The target was the preprotein translocase subunit SecB from Pseudoalteromonas.

Target sequence: MNIQLCDSRVQSLNISRSAEAKDTDGEIVHFATKFGFKPDLENNYFICFELVVETPCGSSVDVQYESMFYTDEIISEEFQSSPFAMINSPAIAYPFLRAYISTLLTLSGLESVVLPTINFQAMYKDHIASNN

Starting binder sequence: NGPDDEFDIILRIRLPDGLTDDDIQDIVQALLNARDFGNISVIIEADEDQAEVVFEVLDENGVDYEYDEDEGLIYISPN

The predicted pose of the binder on its target:
């Protein structure tokens, strides 16, 4: 199967000043990974990140960031549940979000924040456990 | 899942303009980590300056690669 990471799309972006100033290196207030699969129908799938981060200067950044993976075969239910789709795909897409946020903050005249490393394997295990 | 659930994947990634060296390092490391979870080969499309950073990361990790300079493509075999 040939897979290409294609366009990333910012579905929504809001930057607002926090009511309370914080002295942090950048704090993730909210992070979630959403998956866009239509098995047996489409030659693509989506990884959507929901991120809220507070900057050291007291600003809040709220973003919906979507990464598309193009496939040369129609995706199956078996692929959708695979470690590559559920763990590796978000792990590969996440550095692009990190780069986007860092650049966005710099160009917005805000102190740049480097987002932390995320263990998507651990997040997947917790997701499965909570759904049982 | 068992061996019958493994996928043979060829993953293609284009590095966009404006990435820092640290951004490129993070992306390449994520691609190398993905190779631990299956039979995954990687194709990185990069300009000359980006490719130098990619090569540095691959060399530091002891990973062999092939480079098509004319197309700007770096080929990495499965782990």
């Amino acid at each position: 199967m040939n897979i290409q990471l294609c366009d990333s799309r910012v579905q929504s972006l809001n930057i607002s000043r926090s009511a309370e100033a914080k002295d942090t290196d950048g704090e993730i207030v909210h992070f979630a990974t959403k998956f866009g699969f239509k098995p047996d129908l489409e030659n693509n799938y989506f990884i959507c990140f929901e991120l809220v981060v507070e900057t050291p200067c007291g600003s809040s950044v709220d973003v919906q960031y979507e990464s598309m993976f193009y496939t040369d075969e129609i995706i199956s239910e078996e692929f959708q549940s695979s470690p590559f789709a559920m763990i590796n795909s978000p792990a590969i897409a996440y550095p692009f979000l990190r780069a986007y946020i860092s650049t966005l903050l710099t160009l917005s005249g805000l102190e740049s924040v480097v987002l932390p490393t995320i263990n998507f394997q651990a997040m997947y295990k917790d997701h499965i456990a909570s759904n049982n | 899942n068992g061996p019958d659930d493994e996928f043979d994947i060829i993953l293609r990634i284009r590095l966009p303009d404006g990435l820092t060296d640290d951004d490129i390092q993070d992306i390449v490391q994520a691609l190398l980590n993905a190779r631990d979870f299956g039979n995954i080969s990687v194709i990185i499309e990069a300009d000359e300056d980006q490719a130098e950073v990619v090569f540095e990361v691959l060399d530091e990790n002891g990973v062999d690669y092939e480079y098509d300079e004319d197309e700007g493509l770096i080929y990495i075999s499965p782990n």

All structures, and every gain or loss in binding, came from computation and were not checked by experiment.

## Candidate 1: Position 31

Leucine 31, which lay in the binder's first helix against the target's Ile92, was swapped to tyrosine. This was predicted to impair binding, so the starting design remained the baseline. Tyr31 still met Ile92, but the binder's Leu11 and Ala34 lost contact with the target's Phe84 and Asn88, respectively. The larger, more polar side chain may have disturbed the surrounding fit.

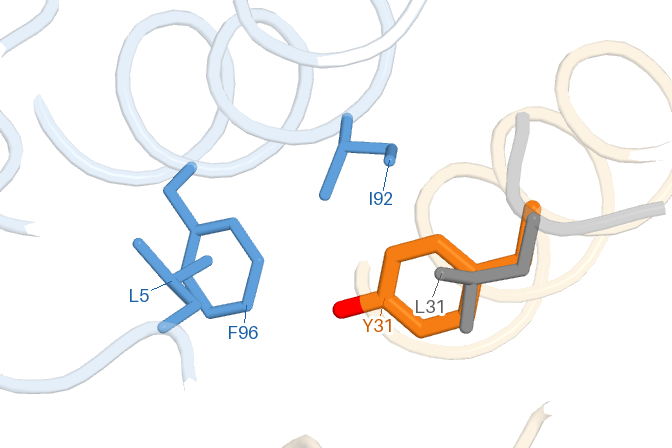
Leucine 31 to tyrosine, with the old side chain in gray, the new one in orange and the target's Leu5, Ile92 and Phe96 in blue. The close-ups each come from a single predicted structure, whose polar contacts are dashed; some don't hold up in repeat predictions, and the text doesn't count them.

## Candidate 2: Positions 9, 13 and 14

In the binder's first strand, isoleucine 9 was changed to lysine, isoleucine 13 to alanine and arginine 14 to valine. On the target, Ile3 and Phe84 had met the first of these, Leu5 and Phe96 the second, and Phe96 had grazed the third. Predicted binding was severely impaired. Lys9 lay among the target's Met1, Ile3, Phe79 and Phe84, while Ala13 had no lasting partner. A charge in a hydrophobic patch and a loss of nonpolar contact were both plausible causes.

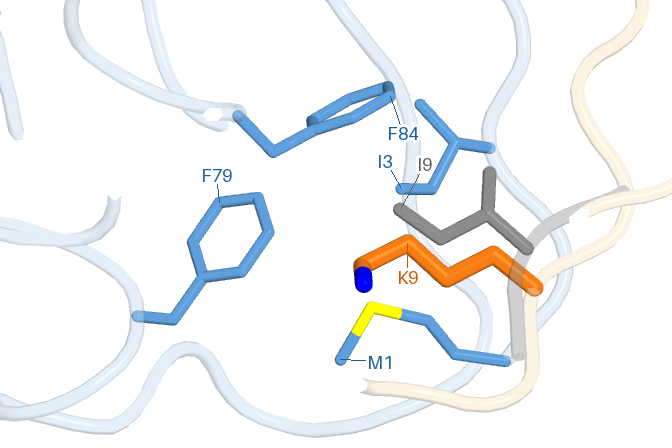
Isoleucine 9 to lysine, with the target's Met1, Ile3, Phe79 and Phe84.

## Candidate 3: Position 5

Aspartate 5, a binder loop residue with no consistent target contact, became arginine. Predicted binding was essentially unchanged, and the swap was dropped. Arg5 only brushed the target's Glu78, perhaps too loosely for their opposite charges to matter. A salt bridge appeared between the binder's Arg14 and the target's Asp7, without evident benefit.

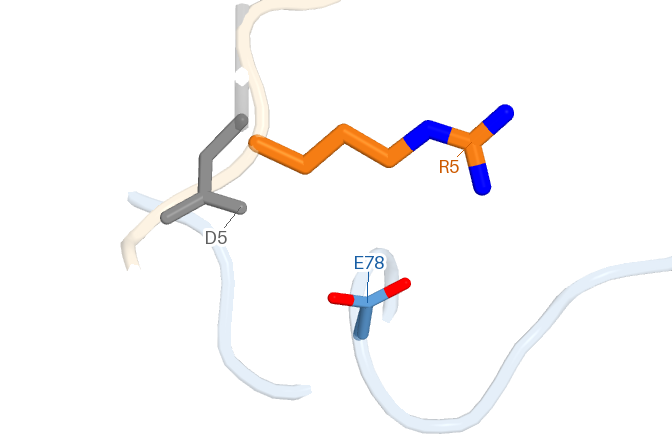
Aspartate 5 to arginine, with the target's Glu78.

## Candidate 4: Position 37

Phenylalanine 37, resting against the target's Asn88 and Gln121 from the binder's first helix, was swapped to histidine. The candidate was predicted to bind about as well as the baseline and was set aside. His37 hydrogen-bonded to Asn88, which may have offset the lost packing.

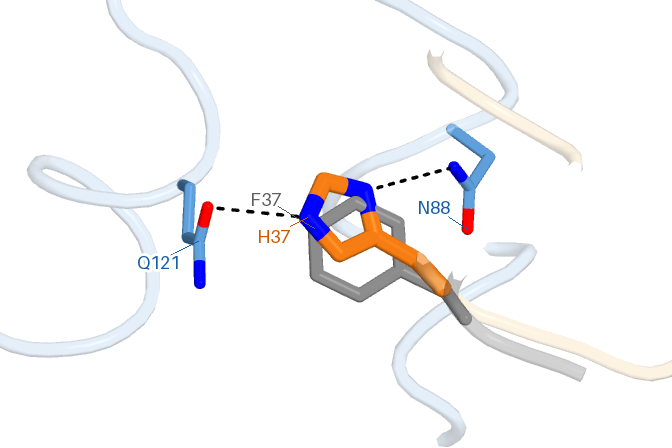
Phenylalanine 37 to histidine, with the target's Asn88 and Gln121.

## Candidate 5: Position 7

The binder's phenylalanine 7, a loop residue touching the target's Met1, Glu78, Phe79 and Ser82, became tryptophan. This made little difference to predicted binding, and phenylalanine stayed. Trp7 kept all those partners except Met1, suggesting that the larger ring found no useful extra surface.

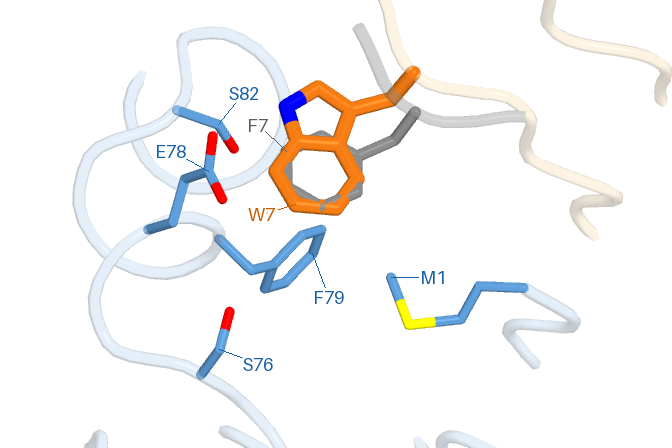
Phenylalanine 7 to tryptophan, with the target's Met1, Ser76, Glu78, Phe79 and Ser82.

## Candidate 6: Position 5

The binder's unengaged aspartate 5 was lengthened to glutamate. Modelled binding stayed level, and the baseline stood. Glu5 likewise found no regular partner, so a longer acidic side chain apparently offered nothing.

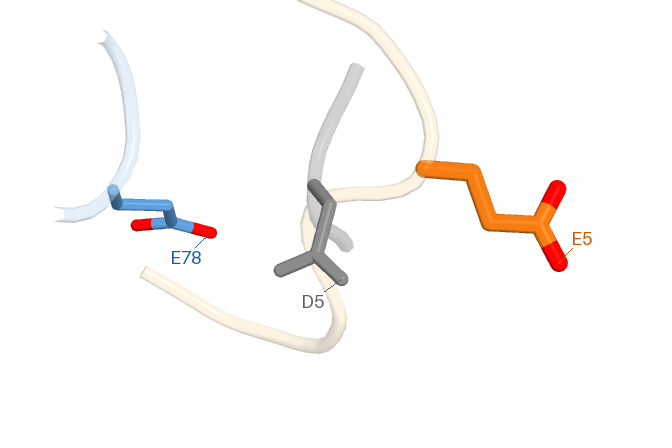
Aspartate 5 to glutamate, with the target's Glu78.

## Candidate 7: Position 23

Aspartate 23, in the binder's first helix beside the target's Ala99, was swapped to leucine. The change was predicted to impair binding greatly and was discarded. Leu23 still touched Ala99, and the contacts did not explain the loss.

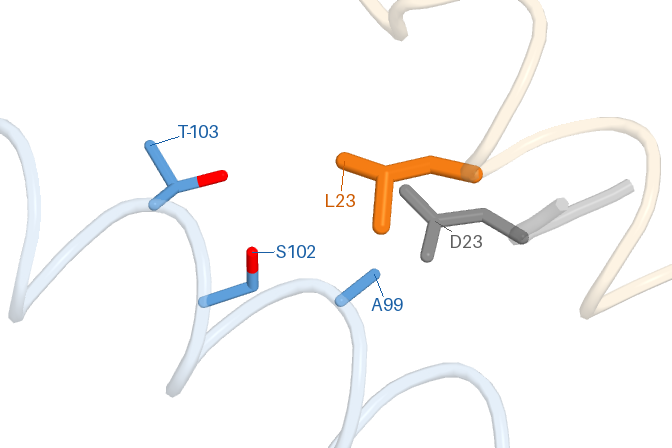
Aspartate 23 to leucine, with the target's Ala99, Ser102 and Thr103.

## Candidate 8: Position 10

Isoleucine 10 in the binder's first strand became threonine. Its backbone had hydrogen-bonded to that of the target's Met1 and Ile3, and it had leaned against the target's Asn2. The swap was predicted to improve binding, making this candidate the baseline.

Thr10 kept the backbone bonds but gave up the Asn2 contact. Threonine is beta-branched like isoleucine and suits a strand, and its hydroxyl may have been more comfortable in polar surroundings. The binder's Arg14 also paired with the target's Asp7, but that salt bridge had brought no gain in candidates 3, 4 and 6, so the cause remained uncertain.

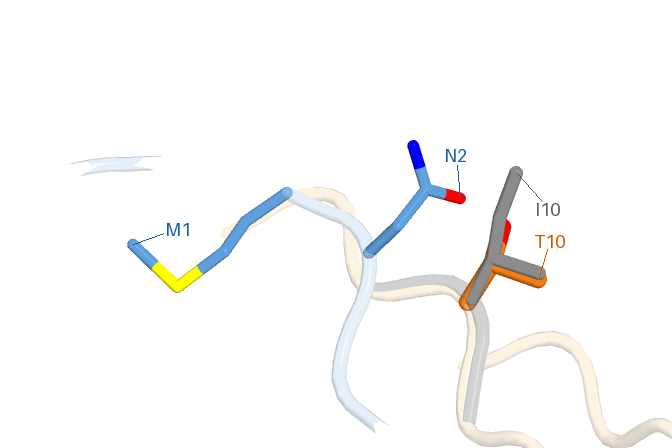
Isoleucine 10 to threonine, with the target's Met1 and Asn2.

## Candidate 9: Positions 12, 13 and 26

This candidate changed the binder's arginine 12 to histidine, isoleucine 13 to phenylalanine and aspartate 26 to leucine. In the strand, Arg12 had shared backbone hydrogen bonds with the target's Ile3 and Leu5, and Ile13 had touched its Leu5 and Phe96. In the helix, Asp26 had formed a salt bridge with the target's Arg98.

Together the swaps were predicted to impair binding sharply, and none was kept. His12 lost the bond to Leu5, while Phe13 additionally reached the target's Ile92. Arg98 now paired with the binder's Asp23, and the binder's Arg14 lost its salt bridge. Weaker strand pairing, crowding or altered charge pairing could each have contributed.

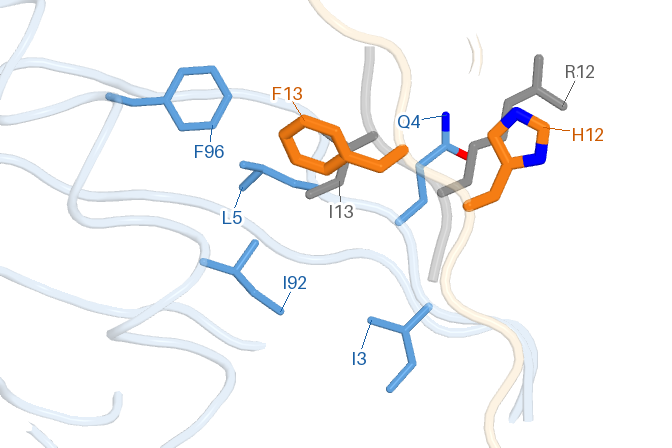
Isoleucine 13 to phenylalanine and arginine 12 to histidine, with the target's Ile3, Gln4, Leu5, Ile92 and Phe96.

## Candidate 10: Positions 3, 5 and 34

In the binder's opening loop, proline 3 was changed to tyrosine and aspartate 5 to asparagine, along with alanine 34 to valine in the helix. In the baseline, Pro3 had no stable partner, Asp5 skimmed the target's Glu78 and Pro83, and Ala34 met its Asn88 and Ile92. The combination was predicted to improve binding and became the baseline.

Tyr3 lay against the target's Pro83, Ile87, Gln121 and Tyr124. Asn5 settled beside the target's Pro83 and Phe84, hydrogen-bonding to the Phe84 backbone and to Asn88, while Val34 kept alanine's partners. An aromatic ring and a neutral amide probably helped anchor the loop, although no swap could be credited individually.

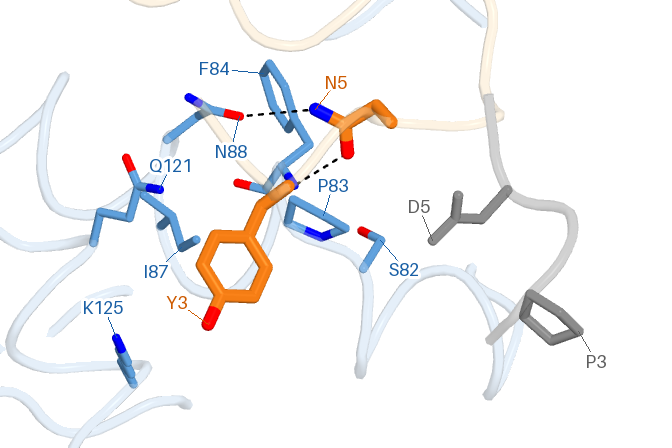
Proline 3 to tyrosine and aspartate 5 to asparagine, with the old binder superimposed on the new pose beside the target's Ser82, Pro83, Phe84, Ile87, Asn88, Gln121 and Lys125.

## Candidate 11: Positions 11, 12 and 13

Along the binder's first strand, leucine 11 was swapped to proline, arginine 12 to tyrosine and isoleucine 13 to leucine. Leu11 had nestled among the target's Ile3, Phe84 and Ile92, Arg12 had paired with the target's strand, and Ile13 had met its Leu5 and Phe96. Predicted binding fell far below the baseline.

Tyr12 and Leu13 preserved their predecessors' interactions, but Pro11 retained only Phe84, and the binder's Tyr3 and Asn5 lost some contacts. Proline fits poorly in a strand, making it the likeliest cause, though it was not tested alone.

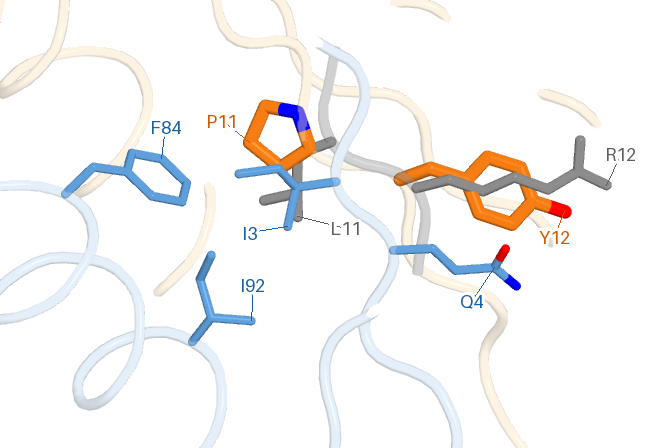
Arginine 12 to tyrosine and leucine 11 to proline, with the target's Ile3, Gln4, Phe84 and Ile92.

## Candidate 12: Positions 9, 10 and 34

The binder's isoleucine 9 was changed to valine, threonine 10 to isoleucine and valine 34 to isoleucine. Their respective target partners had been Ile3 and Phe84, the backbone of Met1 and Ile3, and Asn88 and Ile92. No clear change in binding was predicted, and the baseline was retained.

All those partners remained, and Ile10 regained the target's Asn2, though the binder's Leu11 lost Phe84. Undoing the threonine swap thus carried no evident cost here, perhaps because the other swaps compensated.

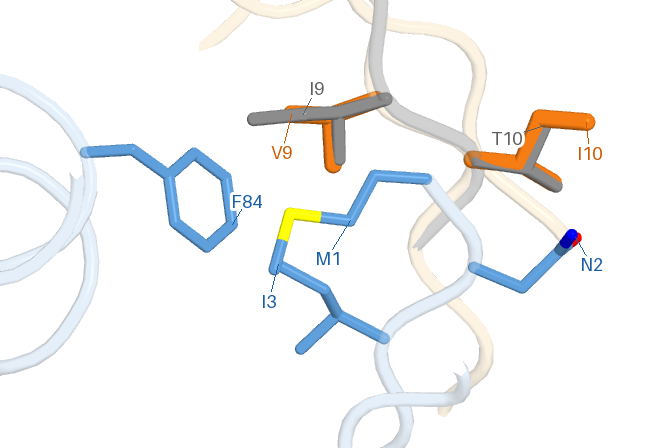
Threonine 10 to isoleucine and isoleucine 9 to valine, with the target's Met1, Asn2, Ile3 and Phe84.

## Candidate 13: Positions 4, 11 and 37

Here the binder's aspartate 4 went to glutamate, leucine 11 to glycine and phenylalanine 37 to leucine. The loop residue Asp4 had grazed the target's Pro83, Leu11 had met its Ile3, Phe84 and Ile92, and Phe37 had covered its Ile87, Asn88 and Gln121. The set was predicted to impair binding severely and was rejected.

Gly11 and Leu37 made only glancing contacts, Glu4 made none consistently, and Tyr3 and Asn5 lost part of their hold on the target. Removing so much hydrophobic bulk probably left the interface underfilled.

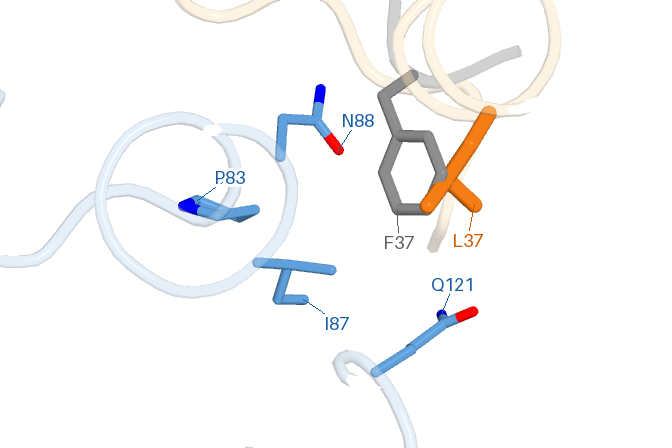
Phenylalanine 37 to leucine, with the target's Pro83, Ile87, Asn88 and Gln121.

## Candidate 14: Position 7

Phenylalanine 7 in the binder's loop, now against the target's Glu78, Phe79 and Ser82, became leucine. Computed binding hardly moved, and the swap was not adopted. Leu7 merely brushed the target's Met1, suggesting that the ring's contacts had contributed little.

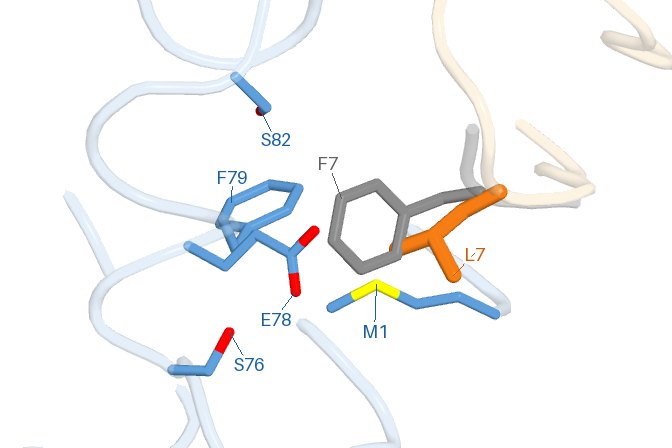
Phenylalanine 7 to leucine, with the target's Met1, Ser76, Glu78, Phe79 and Ser82.

## Candidate 15: Positions 8, 26 and 31

The binder's aspartate 8 was swapped to arginine, aspartate 26 to serine and leucine 31 to phenylalanine. From the loop, Asp8 had shared a backbone hydrogen bond with the target's Met1. From the helix, Asp26 had engaged the target's Pro95 and Arg98, and Leu31 its Ile92. The swaps were predicted to impair binding, leaving the baseline in place.

Arg8 kept the backbone bond, Ser26 left Pro95 and replaced the Arg98 salt bridge with a hydrogen bond, and Phe31 also reached the target's Phe96. The lost charge pair or the bulkier ring may have been responsible, echoing candidates 9 and 1.

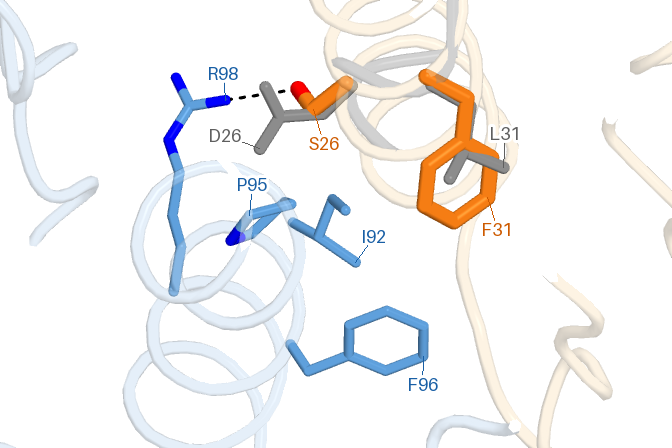
Aspartate 26 to serine and leucine 31 to phenylalanine, with the target's Ile92, Pro95, Phe96 and Arg98.

## Candidate 16: Position 40

Isoleucine 40, which touched the target's Phe84 from the binder's second strand, became phenylalanine. Predicted binding was impaired, so isoleucine stayed. Phe40 still met Phe84, but the binder's Asn5 no longer rested against the target's Pro83 and Phe84, and Tyr3 exchanged the target's Tyr124 for a hydrogen bond to its Asn88. The larger ring may have nudged the loop aside.

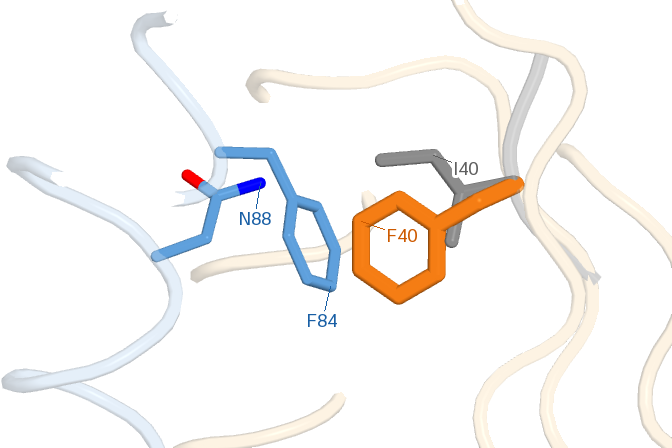
Isoleucine 40 to phenylalanine, with the target's Phe84 and Asn88.

## Candidate 17: Position 10

The binder's threonine 10, paired through its backbone with the target's Met1 and Ile3, was swapped to leucine. Binding was predicted to be about the same, and threonine was kept. Leu10 preserved the pairing and touched the target's Asn2. With candidate 12, this suggested that the side chain here mattered little in this baseline, despite the earlier gain.

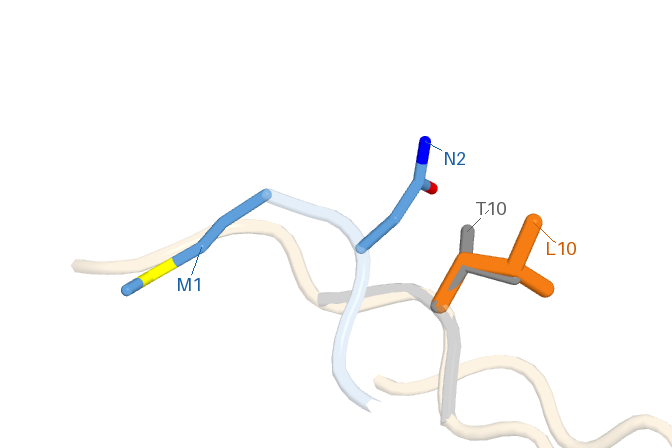
Threonine 10 to leucine, with the target's Met1 and Asn2.

## The resulting design

Candidate 10 was the best overall and was predicted to bind far better than the starting design. It carried proline 3 to tyrosine, aspartate 5 to asparagine, isoleucine 10 to threonine and alanine 34 to valine, and its interface was modelled with confidence.

Final binder sequence: NGYDNEFDITLRIRLPDGLTDDDIQDIVQALLNVRDFGNISVIIEADEDQAEVVFEVLDENGVDYEYDEDEGLIYISPN

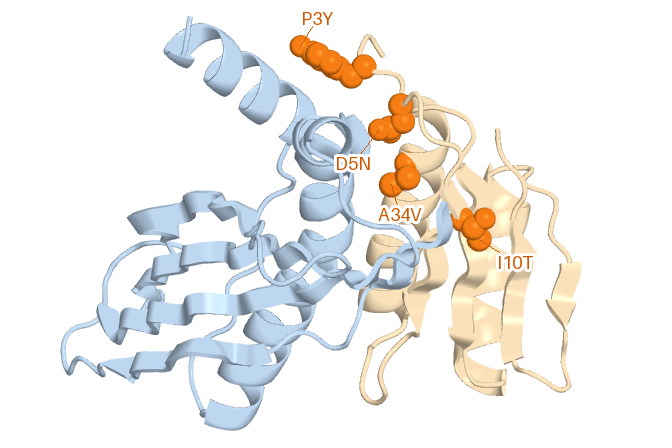
The final complex, with the target in pale blue, the binder in pale orange and side chains that differ from the start as orange spheres.

The predictions favored a binder whose residues 8, 10 and 12 paired backbone to backbone with the target's Met1, Ile3 and Leu5. Aliphatic side chains at binder positions 9, 11 and 13 covered the hydrophobic surface formed by the target's Ile3, Leu5, Phe84, Ile92 and Phe96. In the binder's helix, the preferred pattern was aspartate at 23 and 26, the latter facing the target's Arg98, with leucine at 31 and phenylalanine or histidine at 37. The binder's aromatic Tyr3, hydrogen-bonding Asn5 and small hydrophobic Val34 were favored as a group. Threonine helped at binder position 10, although that position later tolerated alternatives, as did position 7.

The predictions argued against leucine at binder position 23 and aromatic rings at 31 or 40. On the less direct evidence of combined swaps, they also argued against a charge at 9, proline or glycine at 11, a very small side chain at 13, and loss of the acidic residue at 26.